Side-chain swaps in a minibinder against ferrous iron transport protein A

The target is ferrous iron transport protein A from Labrys.

Target sequence: MNNSPTNLPRGGNVVLTASAEAFADEVGIRAALVAANLPLECVVGDWVTVSGCDFAVIRRRWVLADDVASLEITLDHPAGRGLR

Starting binder sequence: SVDEDMPEAEIKRTFLDWFKRQAKKYPAITKDKVKKLKDMIKNGASNNAILEYIAEVVAEAKAQ

Computed backbone of the complex, before any changes:
């Protein structure tokens, strides 16, 4: 089993809505969210759990910068959804 | 940069155009690799598969 760093494709880069940022700051997990590399298989409508908190995937955007290609995944923490 | 809800042909053309620009910058990105991307598009490869391919090829070329 290879436990060393690999050339595996990068996961999605996390971007937070204002409500997700406010929630993440309140519970102290913003750094974990920003550092997360979500699977490319995450699609709009999915729920993901990071550090025990649930977030909705609401947008996927392909970012083609200079010499880097990546996927941006926007996470939301909608009020009134009942889960933390 | 391309939102996922854009027309599929526009998304694919943007990937291809971007990758061709990288091939001009990095000699390690040979014409065969550009042809492979064109073939992936013709064969209906998913956007995830295309992203994984172009990102990995460019990352390897940068590490040269």
């Amino acid at each position: 089993m290879n436990n060393s760093p690999t050339n595996l494709p990068r996961g999605g880069n996390v971007v937070l809505t204002a409500s997700a940022e406010a929630f993440a700051d309140e519970v102290g997990i913003r750094a974990a969210l920003v550092a997360a590399n979500l699977p490319l298989e995450c699609v709009v409508g999915d729920w993901v759990t990071v550090s025990g908190c649930d977030f909705a995937v609401i947008r996927r955007r392909w970012v083609l910068a200079d010499d880097v290609a990546s996927l941006e995944i926007t996470l939301d923490h909608p009020a009134g959804r009942g889960l933390r | 940069s391309v939102d996922e809800d854009m027309p599929e042909a526009e998304i694919k053309r943007t990937f291809l155009d971007w990758f061709k620009r990288q091939a001009k910058k990095y000699p390690a990105i040979t014409k065969d690799k550009v042809k492979k991307l064109k073939d992936m598009i013709k064969n209906g490869a998913s956007n995830n598969a295309i992203l994984e391919y172009i990102a990995e090829v460019v990352a390897e070329a940068k590490a040269q």

All structures here are computed rather than measured, so every effect on binding is a prediction.

1. Swapping binder serine 1 to leucine and asparagine 48 to leucine is expected to reduce affinity, and the starting design remains the running best. At the N-terminus, Leu1 rests against target Arg61 and Val63, which serine only grazes. In helix 3, Leu48 meets target Leu40, Glu41 and Trp62 but lacks asparagine's hydrogen bonds to target Arg60 and the Leu40 backbone. That polar loss may matter, although neither swap is tested alone.

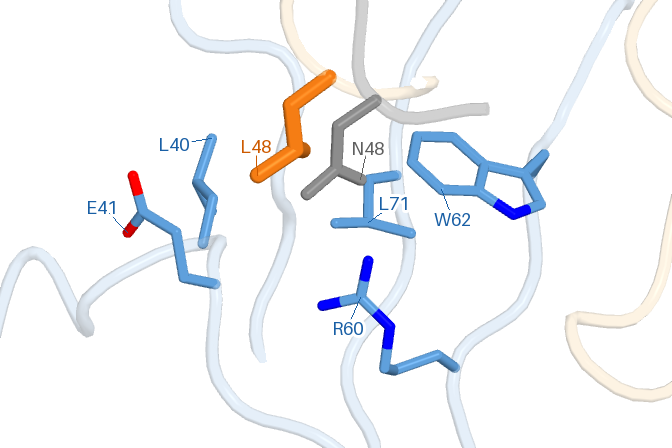
Asparagine 48 to leucine, with the old side chain gray, the new one orange, and target Leu40, Glu41, Arg60, Trp62 and Leu71 blue. Throughout, dashed lines are the polar contacts of just the one model drawn; the text counts only contacts that most of the models share.

2. The mutant combining tryptophan 18 to isoleucine with valine 58 to histidine scores far below the running best. In the starting binder, Trp18 of helix 1 lies against target Leu64, Asp67, Val68 and Ala69 and hydrogen-bonds to the Ala65 backbone, while Val58 of helix 3 touches target Asp67. The mutant cannot be placed reliably on the target. Isoleucine lacks tryptophan's broad ring and side-chain NH, a plausible cause that this pair cannot isolate.

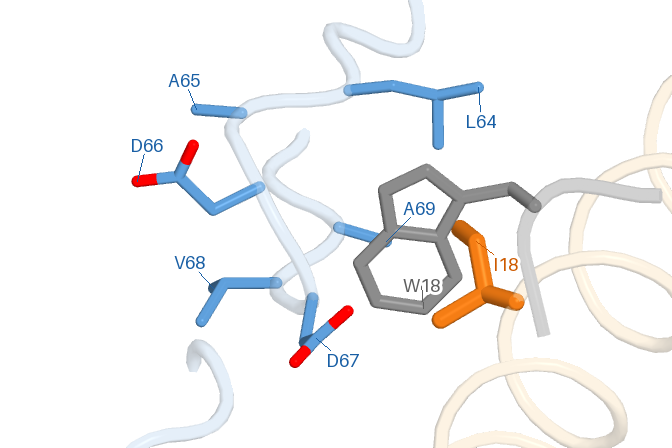
Tryptophan 18 to isoleucine, with target Leu64 through Ala69.

3. Changing glutamate 4 to aspartate is expected to enhance affinity, and this mutant becomes the running best. In the binder's N-terminal loop, either residue pairs backbone to backbone with target Arg60 and forms a salt bridge to it. Asp4 also contacts target Trp62 and hydrogen-bonds to it. The shorter side chain appears to position its carboxylate where it can serve both partners.

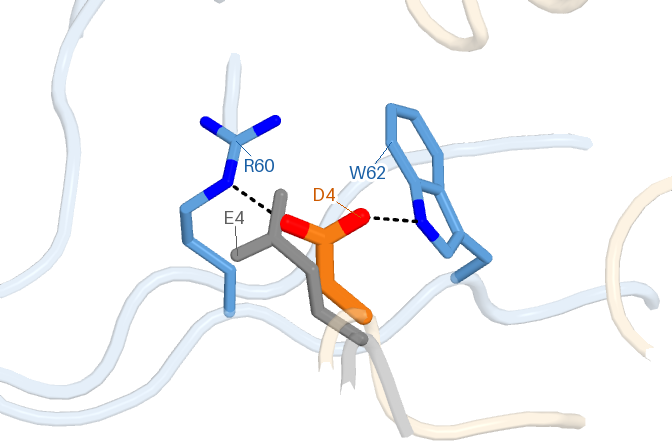
Glutamate 4 to aspartate, beside target Arg60 and Trp62.

4. Together, serine 1 to threonine and isoleucine 11 to tyrosine score far below the running best. Binder Ser1 only brushes target Arg61 through Leu64, and Ile11 in helix 1 scarcely reaches target Trp62. No dependable bound arrangement emerges for the mutant, and these marginal contacts do not explain so large a loss.

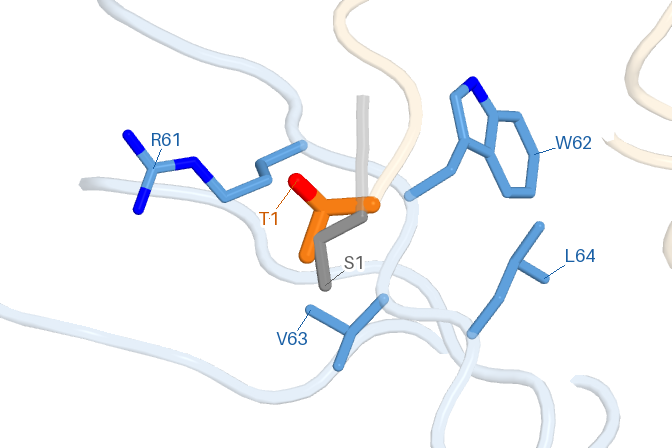
Serine 1 to threonine, near target Arg61, Trp62, Val63 and Leu64.

5. The single swap of tryptophan 18 to arginine is expected to reduce affinity sharply. Binder Trp18 covers much of the target turn between Leu64 and Ala69, whereas the mutant yields no trustworthy complex. Arginine can donate hydrogen bonds but is flexible and charged. Taken with the isoleucine mutant, this suggests that the site needs a broad, largely nonpolar ring.

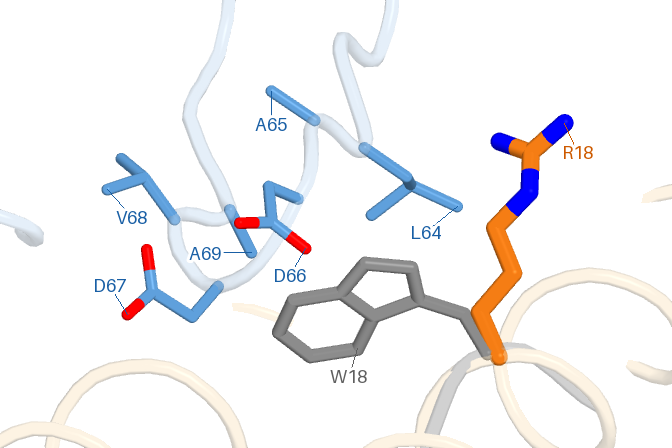
Tryptophan 18 to arginine, with the mutant laid onto the earlier design's pose beside target Leu64 through Ala69.

6. With glutamine 22 to asparagine and leucine 51 to phenylalanine, the mutant scores above the running best, and both swaps are carried forward. In helix 1, Asn22 keeps the hydrogen bond to the target Asp66 backbone and adds contact with target Asp67, which also gains a salt bridge from binder Lys25. In helix 3, Phe51 meets target Leu40, Trp62, Ala69 and Ser70, as leucine does, while binder Ile54 loses contact with Ala69. The larger ring may fill this mostly hydrophobic patch better, but the gain cannot be assigned to either swap.

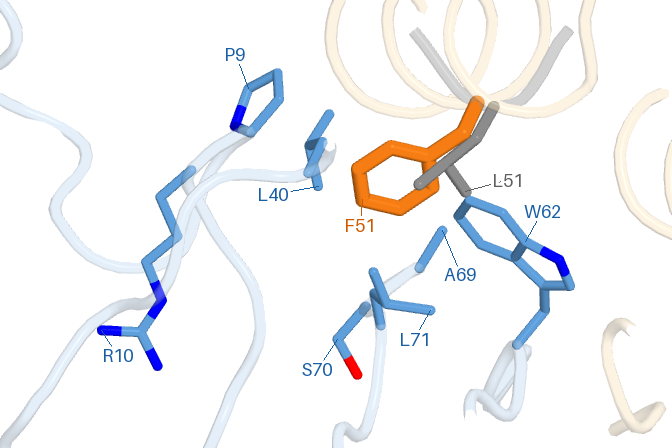
Leucine 51 to phenylalanine, among target residues including Leu40, Trp62, Ala69 and Ser70.

7. Swapping phenylalanine 51 to isoleucine puts the mutant far below the running best. Binder Ile51 still reaches target Trp62 and Ala69 but loses Leu40 and Ser70. A smaller side chain that branches close to the backbone seems poorly shaped to span this patch.

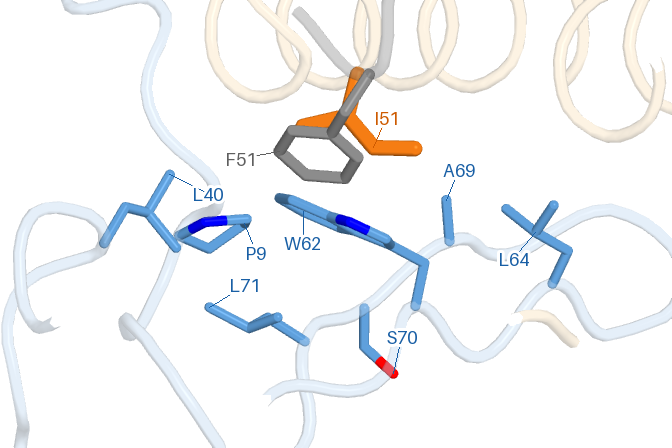
Phenylalanine 51 to isoleucine, with target Leu40, Trp62, Ala69, Ser70 and their neighbors.

8. Changing phenylalanine 15 to tyrosine is expected to reduce affinity greatly. In helix 1, Phe15 lies against target Trp62 and Leu64, but Tyr15 retains only Leu64. Binder Asp4 and Asn47 also lose their packing against Trp62, although binder Asp3 gains a salt bridge to target Arg61. The added hydroxyl probably fits badly in this nonpolar space and unsettles its surroundings.

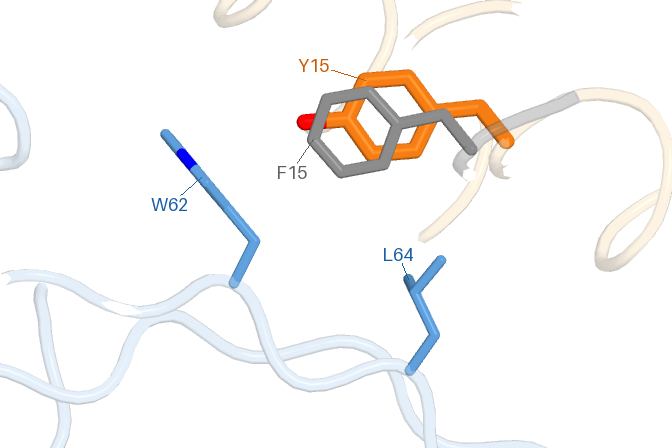
Phenylalanine 15 to tyrosine, beside target Trp62 and Leu64.

9. The lysine 62 to histidine mutant scores below the running best. Near the end of helix 3, binder Lys62 forms a salt bridge with target Asp67, which the mostly neutral histidine replaces with a hydrogen bond. Binder Lys25 loses its bridge to Asp67 as well. Weaker charge pairing could contribute, but the contacts do not establish it as the cause.

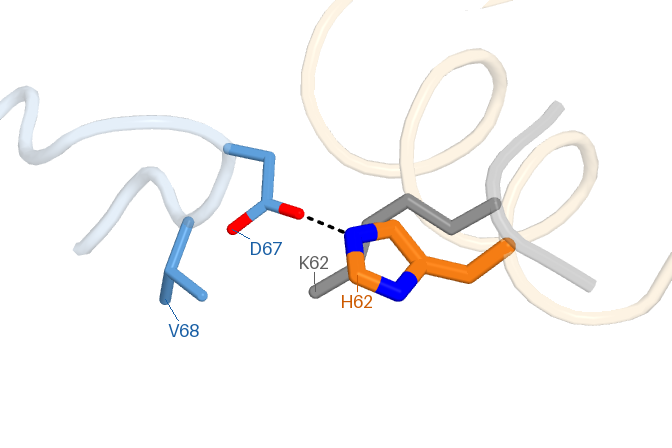
Lysine 62 to histidine, near target Asp67 and Val68.

10. Swapping phenylalanine 51 to serine is expected to reduce affinity. Binder Ser51 keeps only target Trp62, giving up Leu40, Ala69 and Ser70, while binder Glu52 picks up contact with target Arg10. Reduced coverage of the patch again fits the result. It does not explain why serine costs less than the larger isoleucine.

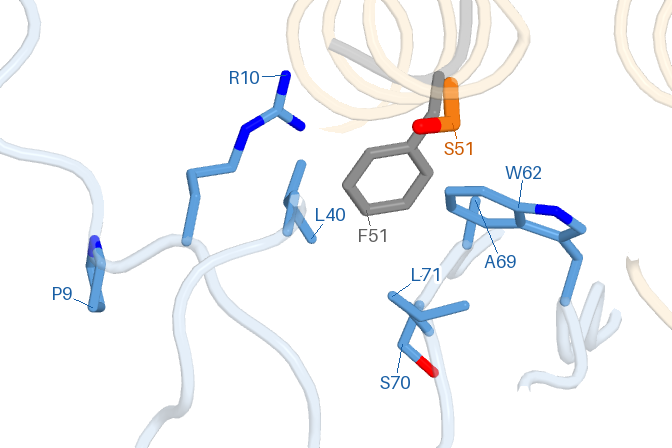
Phenylalanine 51 to serine, among target residues including Arg10, Leu40, Trp62 and Ala69.

11. A mutant carrying aspartate 3 to proline and lysine 25 to glycine scores below the running best. In the N-terminal loop, Pro3 preserves contact with target Arg61, and binder Ser1 engages target Arg61 and Val63, but binder Val2 no longer rests against target Trp62. In helix 1, Gly25 forfeits the salt bridge to target Asp67. Either the altered loop or the loss of lysine to a helix-weakening glycine could be responsible.

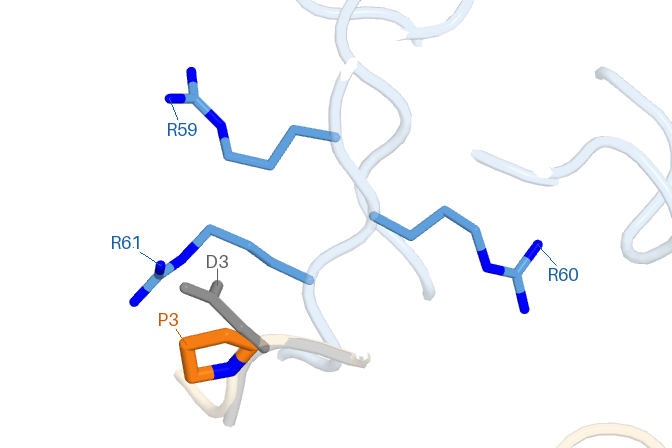
Aspartate 3 to proline, alongside target Arg59, Arg60 and Arg61.

12. Changing lysine 62 to threonine leaves predicted affinity about the same, and the swap is not kept. Binder Thr62 still touches target Asp67, but the salt bridges from binder positions 62 and 25 disappear. Those bridges therefore seem dispensable, and their loss alone cannot account for the histidine result.

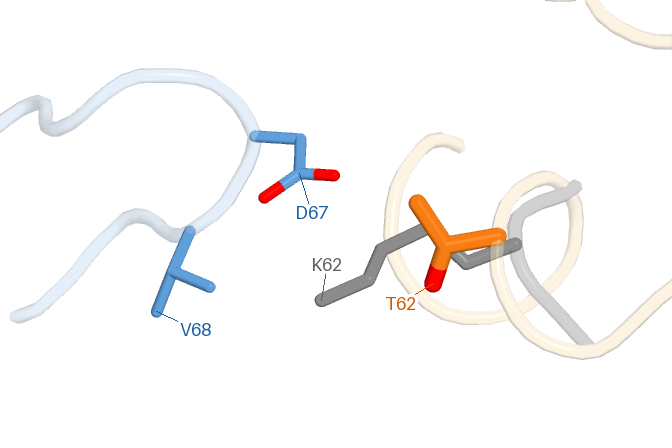
Lysine 62 to threonine, near target Asp67 and Val68.

13. The swap of asparagine 47 to alanine is expected to reduce affinity. In helix 3, Asn47 sits against target Trp62, which the short alanine hardly reaches. Binder Asp4 also loses its packing against that ring, suggesting that Asn47 helps maintain a snug enclosure around it.

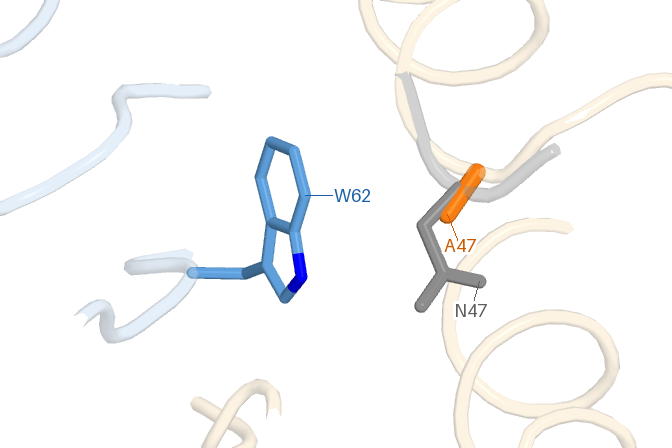
Asparagine 47 to alanine, beside target Trp62.

14. Combining asparagine 22 to glutamine with asparagine 47 to proline gives a mutant that scores below the running best. Binder Gln22 keeps its hydrogen bond to the target Asp66 backbone but loses contact with Asp67, and binder Lys25 loses its salt bridge. Pro47, like alanine, has little contact with target Trp62, and binder Asp4 again stops nestling against the ring. This resemblance points toward position 47, though either swap may contribute.

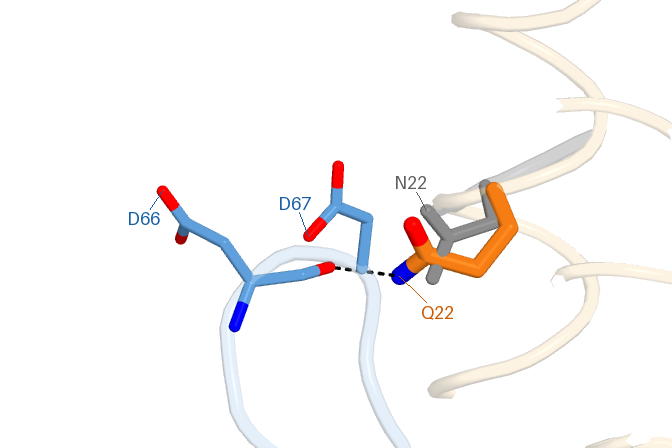
Asparagine 22 to glutamine, with target Asp66 and Asp67.

15. On its own, valine 58 to histidine scores about level with the running best and is not carried forward. Both binder side chains touch target Asp67. Binder Lys62 gains a hydrogen bond to that residue's backbone, while binder Trp18 and Asn22 lose some contact with the same target loop. This tolerance, although seen in a later design, implicates the Trp18 swap in mutant 2.

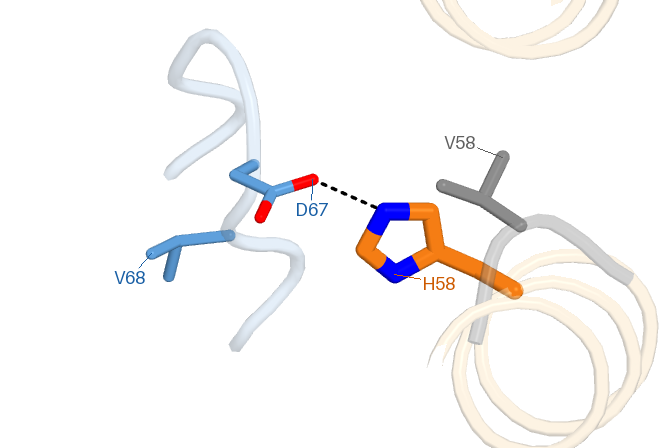
Valine 58 to histidine, beside target Asp67 and Val68.

16. Swapping aspartate 4 to tryptophan and tyrosine 26 to histidine is expected to reduce affinity severely. Binder Trp4 finds no stable partner in place of target Arg60 and Trp62, and binder Val2 loses its packing and backbone pairing with Trp62. In the loop after helix 1, His26 lacks tyrosine's hydrogen bond to target Asp67, and binder Lys25 loses its bridge. The bulky tryptophan may dislodge the N-terminal loop, but damage at separate sites leaves each swap's share uncertain.

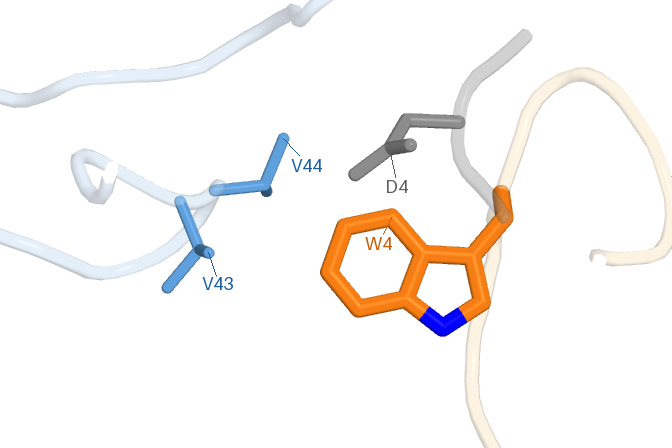
Aspartate 4 to tryptophan, with the old binder laid onto the new pose and target Val43 and Val44 drawn.

17. With alanine 59 to valine, expected affinity is essentially unchanged, and the running best stands. Either side chain at this helix 3 position only skims target Leu8, so the extra nonpolar bulk apparently finds little to engage.

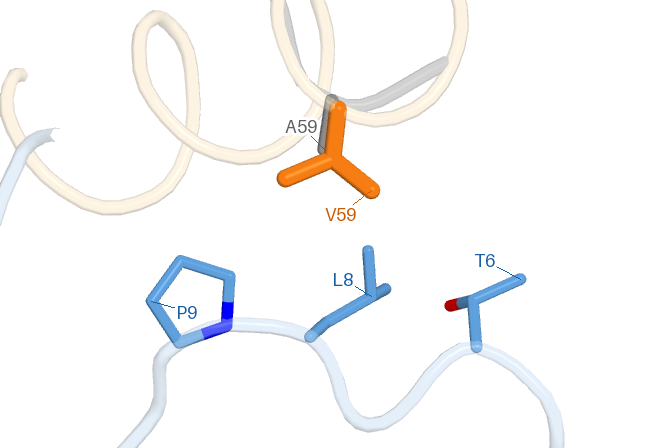
Alanine 59 to valine, near target Thr6, Leu8 and Pro9.

18. Changing alanine 59 to aspartate is expected to enhance affinity, and the swap joins the running best. Whereas alanine merely grazes target Leu8, binder Asp59 forms a salt bridge with target Arg10. Binder Glu56 also bridges to Arg10, and binder Phe51 and Ala55 come into contact with it. The added negative charge plausibly draws the arginine against helix 3, an attraction that valine cannot offer.

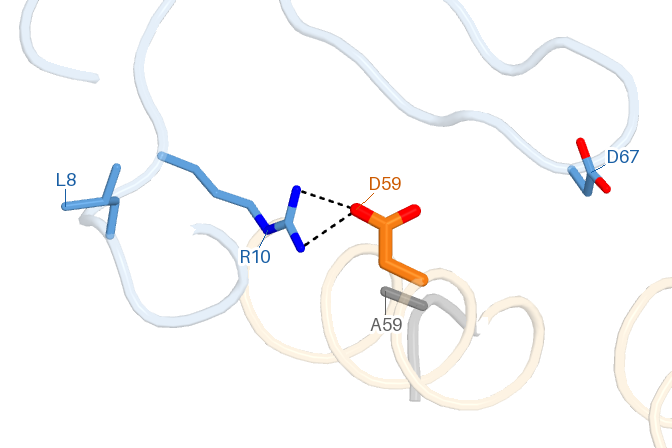
Alanine 59 to aspartate, with target Leu8, Arg10 and Asp67.

Mutant 18 is the best design overall. It carries glutamate 4 to aspartate, glutamine 22 to asparagine, leucine 51 to phenylalanine and alanine 59 to aspartate. It scores far above the starting design, and its interface is predicted with confidence.

Final binder sequence: SVDDDMPEAEIKRTFLDWFKRNAKKYPAITKDKVKKLKDMIKNGASNNAIFEYIAEVVDEAKAQ

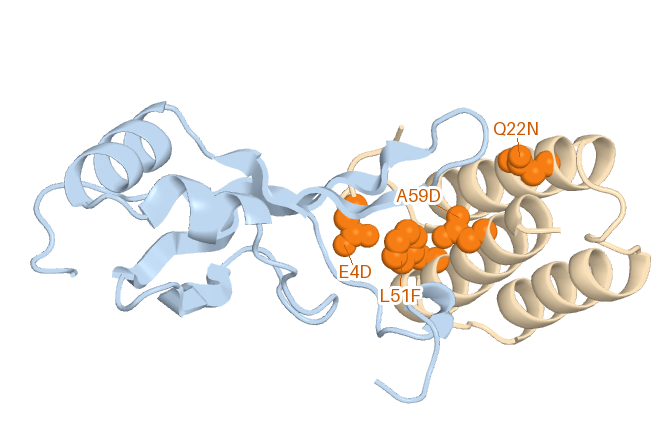
The final complex, with the target pale blue, the binder pale orange and the side chains that differ from the start as orange spheres.

The predictions favor a binder that covers the target's strand residues Trp62, Leu64 and Ala69 with aromatic side chains: phenylalanine at binder positions 15 and 51 and tryptophan at 18. They also favor short polar residues around target Trp62, namely binder Asn47 and Asp4, with Asp4 pairing with target Arg60 as well. Aspartate at binder position 59 extends the modeled interface to target Arg10.

Binder Asn22, Tyr26 and Asn48 supply modeled hydrogen bonds that seem worth preserving, though the evidence comes only from paired swaps. There is more latitude where helix 3 meets target Asp67. Binder position 58 tolerates histidine, and position 62 tolerates threonine, although histidine there scores lower.

The predictions disfavor replacing the ring at binder position 18, adding a hydroxyl at 15, shrinking 47 or 51 and, less certainly, placing a bulky residue at 4.